Designing an antibody against a RelE/ParE family toxin

The surface we set out to examine was a mostly helical patch on a type II toxin-antitoxin system RelE/ParE family toxin from Aromatoleum aromaticum. It offered an antibody Fv a stretch of hydrophobic side chains, a short turn, and several glutamates and arginines.

The target sequence: MRYVFTPAAQQELIDAVRWYLGEAGTVTAERFESAVYRAVRFLARMPRLGTSVYRRFRLWSVKDFPYTLVYRIEAEGISVIALAHQSRAPGYWRKR

The starting antibody: VH: EVQLVESGGGLVKPGGSLKLSCTASGFTFEDYWMSWVRQTPEKRLEWVAFILGQLGLTYYPDTVKGRFTISRDNAENTLYLQMSSLKSEDTAIYYCARLDDTGMAYWGLGTTLTVSS VL: DIQMTQSPSSLSASLGGRVTITCKASQDIKKELAWYQHKPGKGPRLLIHYASSLQPGIPSRFSGSGSGRDYSFSISNLEPEDVATYYCLQDARFFSFGAGTKLELK

Predicted structure:
């Protein structure tokens, strides 16, 4: 099972990692990125575990961080549509 | 077991270039950030660069920015440090280290660069 | 950049004794501090992360403490294998090492 980040989701991940490097700590930033990829790989194997919303999206909270993975199930795995910080407007990613 | 093996050190004249390698084994290489750290002849440890695992973003201190390039080949489990415009101050033992959730817990034995006329 | 001021630069102590090494950061690093041991011909060895958390396999005679800008590292019941150079490292913003402390036995 495979995964891909859309350009928008990848940029959100890059922005988040850069924020953690600048504001929270180098080891914390590494832990954050690792937690995101662990979750994404897990969801690629078990794609139906995320909460279904708006028919075609699923949500999964990144453990210990204020981020939610927004993804779609694809024929060969998952597409990560957003990495949404809990402070962002709910569903801002819906038109992606 | 986690192993990191550096290679490619040697003697280089000022202004020269050299590329270091670090071969990794015993772990899923692409899952970890990797770092270069050097020990100077004065026994100071200095961070030189790190590179993210999956995203591949790179970071450098000002002392080497623009002269050194960290890169990785995840298919070959190999970390690189391309050094150019070398100065005598770059003389050091260069270590490859794996960054994890406790910090840089795994290190190689180092490879020596000497920059001398 | 965060500067780390490590003291002392060298120590001489007796077997079975206790030593303490300090590091002061130029700003609050919120316990994002590690302690390393380094011996010639080997890579640095991580002893303590997050100011006081002992790495697996490291003897409990090694300890760390501190918060804010001020941190301490102690070795009790000194053994011959403790002869090394010790470094603090901040990982609050990239990495910065202290200058090191060379430990010798009397």

Every structure and every effect on binding came from computational prediction, and none was measured. Antibody residues are marked heavy or light and numbered sequentially along each chain; unmarked residues belong to the target.

Variant 1. Heavy W33S with light F94N was predicted to bind worse than the starting design. The tryptophan had lain against target V17, L21, A29, E30 and E33, hydrogen bonding to the last, whereas serine only grazed E30. Light N94 still hydrogen bonded to T26, but the antibody shifted, and light D91 and light F95 lost contacts with that threonine.

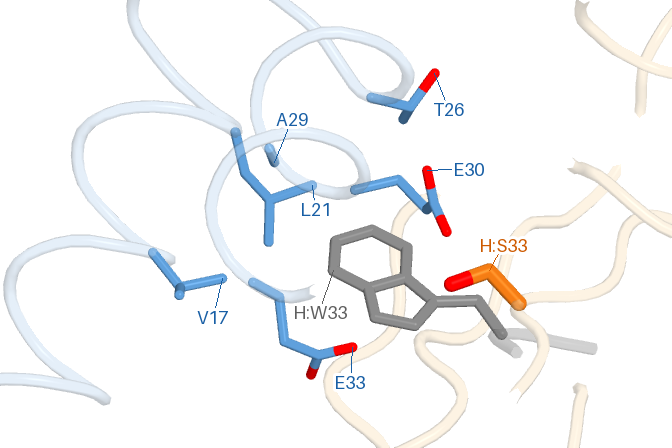
Heavy W33S near target V17, L21, E30 and E33, with the old side chain gray, the new one orange and the target blue. Throughout, dashed lines are the polar contacts of just the one model drawn; only those that persist from model to model count as bonds in the text.

Variant 2. Heavy L55F and heavy T102Y together were inferior to the start by the score. The phenylalanine kept leucine's contacts with L13 and I14 and reached Q10, while the tyrosine, like the threonine before it, hardly met V27. Heavy D101 gained a salt bridge to R38 but also approached E30, so repulsion between acids may have contributed.

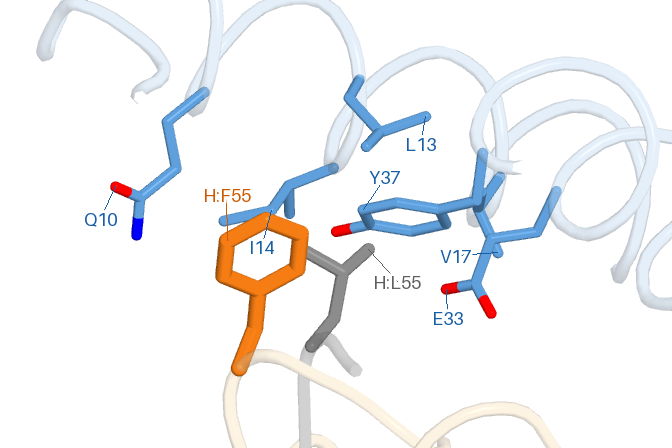
Heavy L55F beside target Q10, L13 and I14.

Variant 3. With heavy W33S and heavy Q54R, the modelled interaction got stronger. The arginine kept glutamine's packing on Y37 and added a hydrogen bond to Y3, despite lying near positively charged R41. The tryptophan's broad contact was again lost, but in CDR-H2, heavy L52 settled against V17 and E33, and heavy L55 reached V17. The same serine had appeared in variant 1, so its companion mutation evidently mattered. This became the current lead.

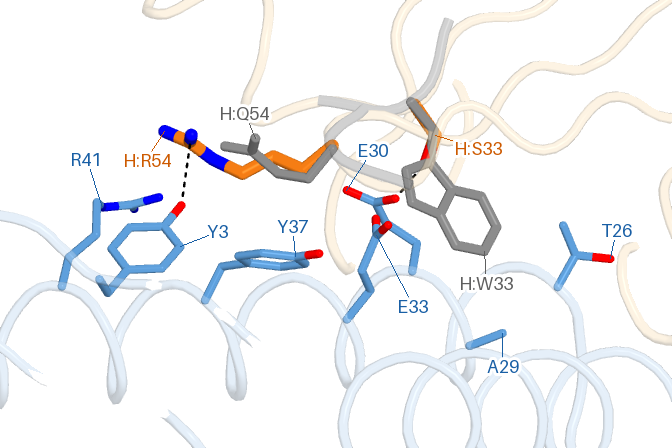
Heavy W33S and heavy Q54R with target Y3, E30, E33, Y37 and R41.

Variant 4. Heavy L57F plus heavy Y59F was predicted to destabilize the complex greatly. Heavy F57 rested on I14, which leucine had only brushed, and heavy F59 retained the contact with L21. An awkward new ring or the missing hydroxyl might have been responsible, but the contacts did not explain the loss.

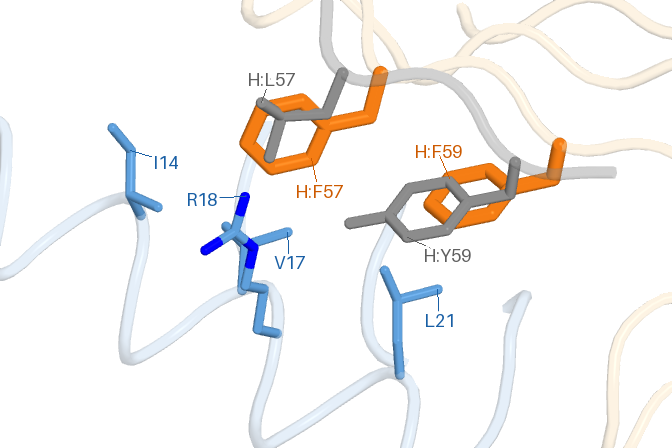
Heavy L57F and heavy Y59F facing target I14, V17, R18 and L21.

Variant 5. Next came heavy L52Y and heavy G53D, a pair expected to hurt severely. The leucine had packed against V17 and E33, with the glycine just beside E33. Afterwards the antibody could not be placed reliably. Extra bulk and an acid next to a glutamate were plausible causes, though only as inferences from the earlier structure.

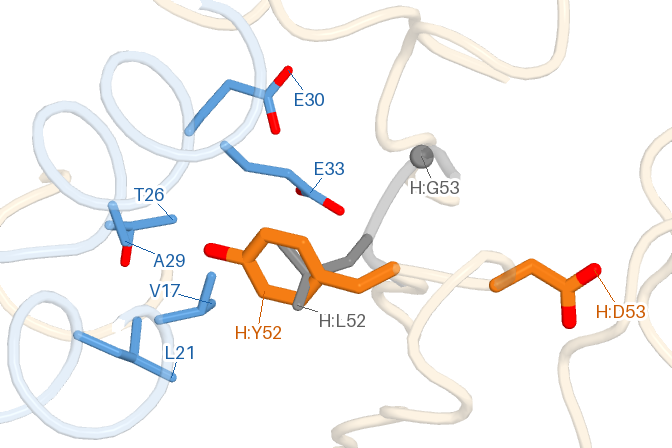
Heavy L52Y and heavy G53D with target V17, E30 and E33.

Variant 6. Heavy L52S with light F95P was predicted to bind better. The serine exchanged leucine's packing for a hydrogen bond to E33, sensible chemistry beside a carboxylate, and the proline preserved phenylalanine's contact with T26. Two light-chain hydrogen bonds to T26 disappeared, while heavy S33 and heavy R54 gained backbone hydrogen bonds to E30 and E33, respectively, and heavy F50 regained L21. Both mutations entered the current lead.

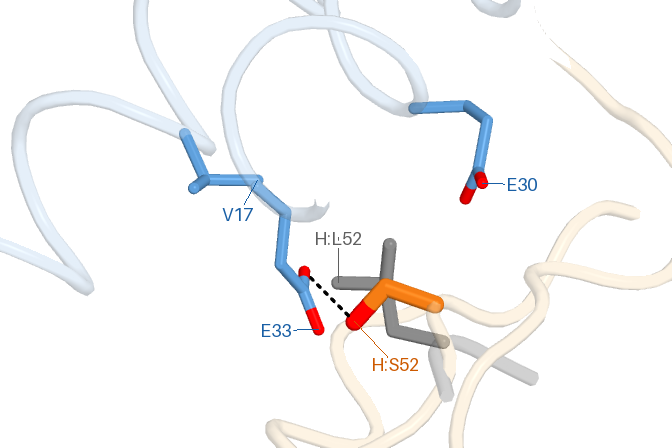
Heavy L52S near target V17, E30 and E33.

Variant 7. The modelled interaction became much weaker with heavy S33T and heavy L99T. Heavy T33 kept the hydrogen bonds to E30 but no longer packed against it. In CDR-H3, heavy L99 had covered T26 and V27, whereas threonine met only V27. A polar group at this hydrophobic contact may have been costly, although neither mutation was tested alone.

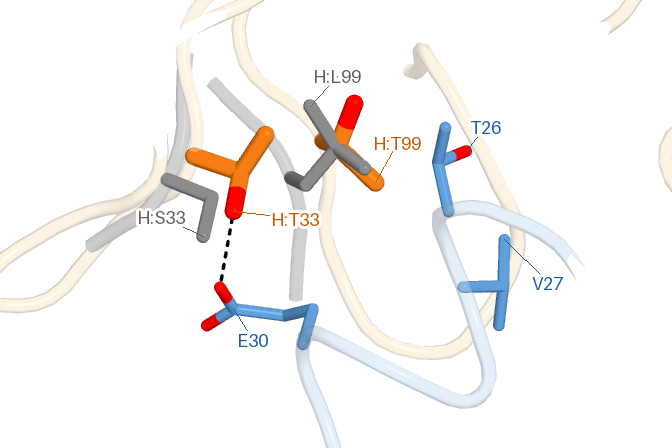
Heavy L99T and heavy S33T around target T26, V27 and E30.

Variant 8. Heavy L55H and heavy L57V proved far inferior by the score. Heavy L55 had touched L13, I14, V17 and E33; histidine kept only L13, and two backbone hydrogen bonds from this loop to E33 vanished. Since heavy V57 retained I14, V17 and R18, suspicion fell on placing polar histidine against a hydrophobic patch.

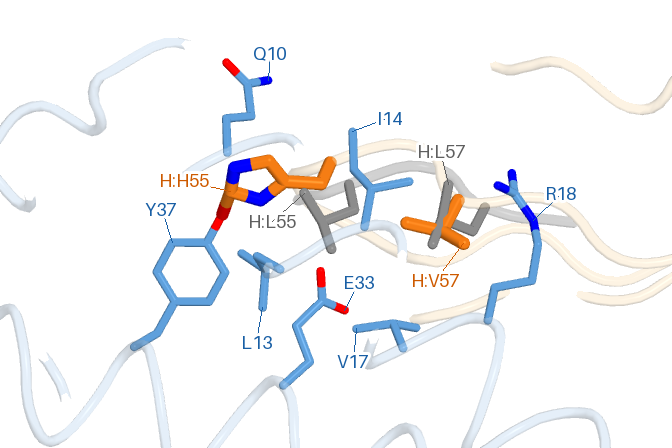
Heavy L55H and heavy L57V along target L13, I14, V17, R18 and E33.

Variant 9. Combining heavy L99W with heavy G103D was expected to hurt a great deal. The tryptophan contacted V27 and E30 instead of T26 and V27, and light P95 also lost T26. The aspartate found no stable partner where glycine had skimmed V27. Crowding, an unpaired charge, or both could have accounted for this.

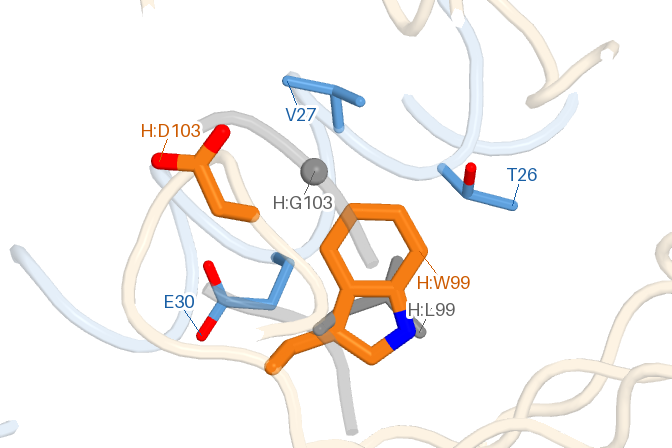
Heavy L99W and heavy G103D near target T26, V27 and E30.

Variant 10. Heavy L57M and heavy L99F left predicted binding essentially unchanged. Methionine covered I14, V17 and R18 as leucine had, while phenylalanine kept T26 and V27 and added E30. Both sites seemed to tolerate these hydrophobic replacements, and the current lead stayed.

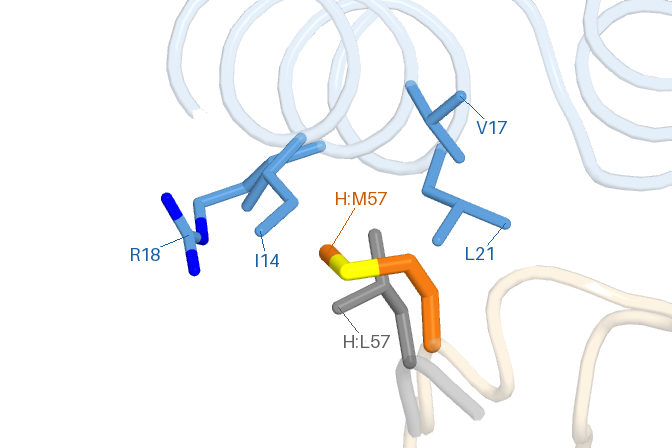
Heavy L57M against target I14, V17 and R18.

Variant 11. Heavy L57I with heavy D101S was predicted to stabilize the complex. Isoleucine retained I14, V17 and R18, and serine lay against R31 as aspartate had. Meanwhile heavy L55 traded I14 and V17 for Y37. The contacts gave no clear explanation, though a better-fitting branch or one less acid near E30 might have helped. This variant took over as the current lead.

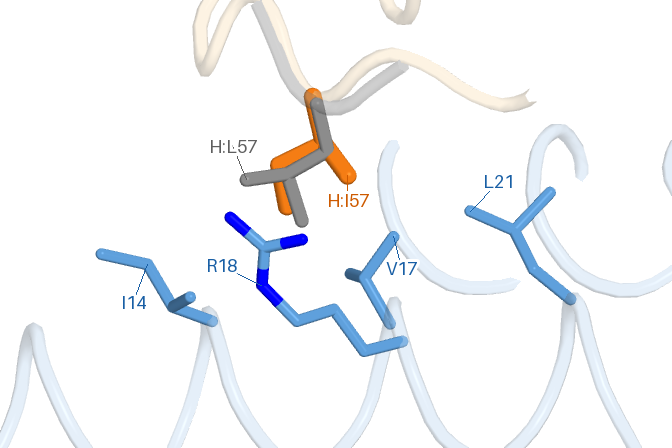
Heavy L57I beside target I14, V17 and R18.

Variant 12. With heavy L99I and light D91Y, the modelled interaction weakened. Isoleucine had the same neighbours as leucine: T26, V27 and E30. Light D91, however, had nestled against G25 and T26, hydrogen bonding to the T26 side chain and the backbone of T26 and V27. Tyrosine merely leaned on V27, making the lost polar network the likelier cause.

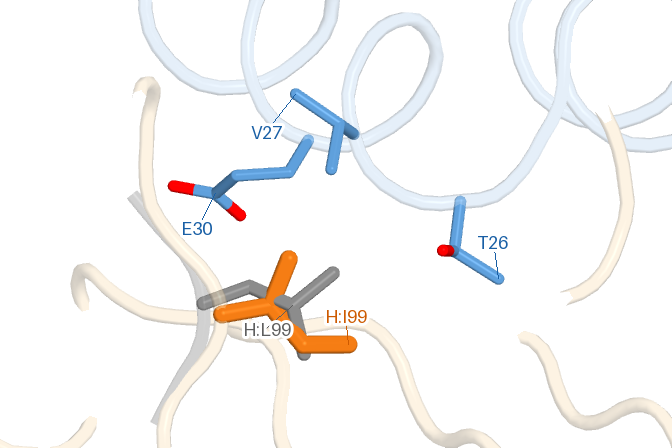
Heavy L99I with target T26, V27 and E30.

Variant 13. Heavy Y59I plus light A92W was about level with the current lead by the score. Isoleucine still touched L21 but gave up tyrosine's hydrogen bond to that residue's backbone, along with its T26 contact. Tryptophan kept alanine's backbone bond to G25 and added packing on A24. Gains and losses may have cancelled, and neither mutation was kept.

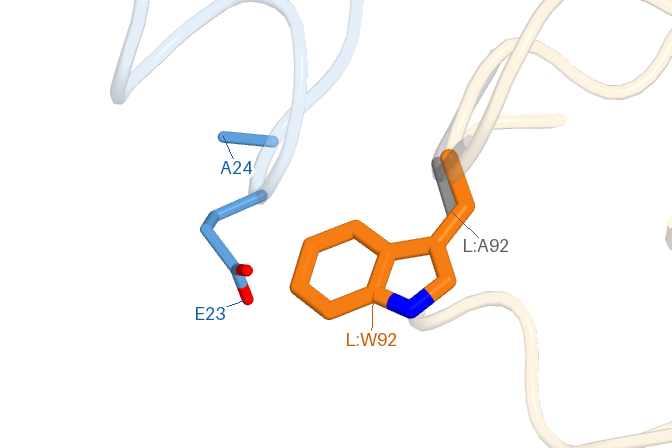
Light A92W next to target E23 and A24.

Variant 14. Heavy L99V and light A92S were expected to make little difference. Valine lost T26 but held V27 and E30, and serine lacked alanine's backbone bond to G25. Similarly shaped threonine had also lost T26 in variant 7, hinting that hydrophobic character mattered more than that contact. The current lead was retained.

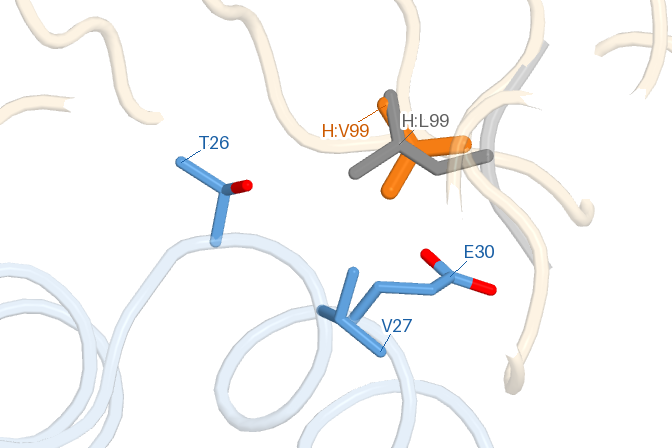
Heavy L99V facing target T26, V27 and E30.

Variant 15. Heavy Y32F with heavy L99A was predicted to bind far worse. Either aromatic residue only grazed E30, but alanine surrendered leucine's packing on T26, V27 and E30. The gap left by so short a side chain was the more probable culprit.

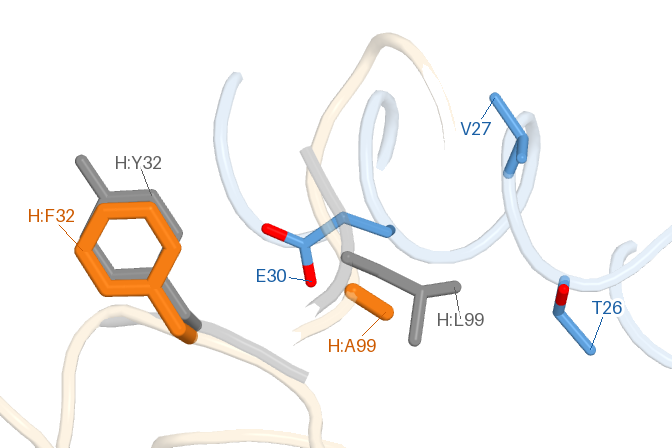
Heavy L99A and heavy Y32F near target T26, V27 and E30.

The best design overall was therefore variant 11, carrying heavy W33S, heavy L52S, heavy Q54R, heavy L57I, heavy D101S and light F95P. It was predicted to bind far better than the start, with a confidently modelled interface.

Its sequence: VH: EVQLVESGGGLVKPGGSLKLSCTASGFTFEDYSMSWVRQTPEKRLEWVAFISGRLGITYYPDTVKGRFTISRDNAENTLYLQMSSLKSEDTAIYYCARLDSTGMAYWGLGTTLTVSS VL: DIQMTQSPSSLSASLGGRVTITCKASQDIKKELAWYQHKPGKGPRLLIHYASSLQPGIPSRFSGSGSGRDYSFSISNLEPEDVATYYCLQDARFPSFGAGTKLELK

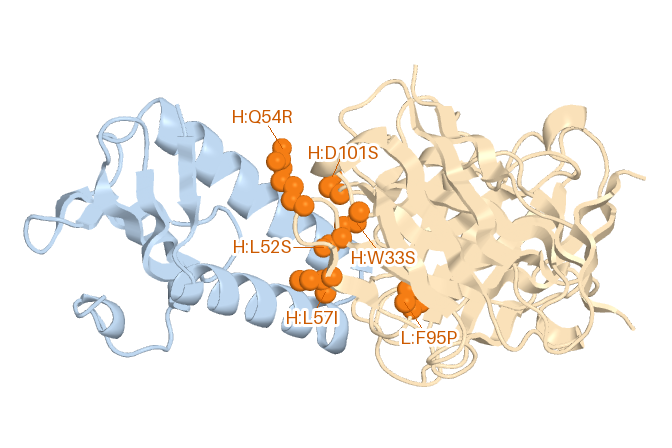
The final complex, with the target pale blue, the antibody pale orange and the side chains that differ from the start as orange spheres.

So what did this target want? The predictions favored aliphatic side chains at heavy 55 and heavy 57, against the helix bearing L13, I14 and V17, with heavy F50 and heavy Y59 covering L21. At heavy 99 they favored a medium-sized hydrophobic residue over V27, with valine and phenylalanine apparently acceptable in place of leucine.

Among polar contacts, the favored combination had serines at heavy 33 and heavy 52 hydrogen bonding to E30 and E33, and light D91 gripping the turn at T26. Heavy R54 lay along Y37 and heavy S101 against R31, while heavy D31 and light R93 formed salt bridges with R41 and E23.

The predictions argued against histidine at heavy 55, phenylalanines together at heavy 57 and heavy 59, added bulk and negative charge beside E33, tyrosine at light 91, and tiny, polar or very large residues at heavy 99. Because the mutations came in pairs, each single-position preference remained an inference.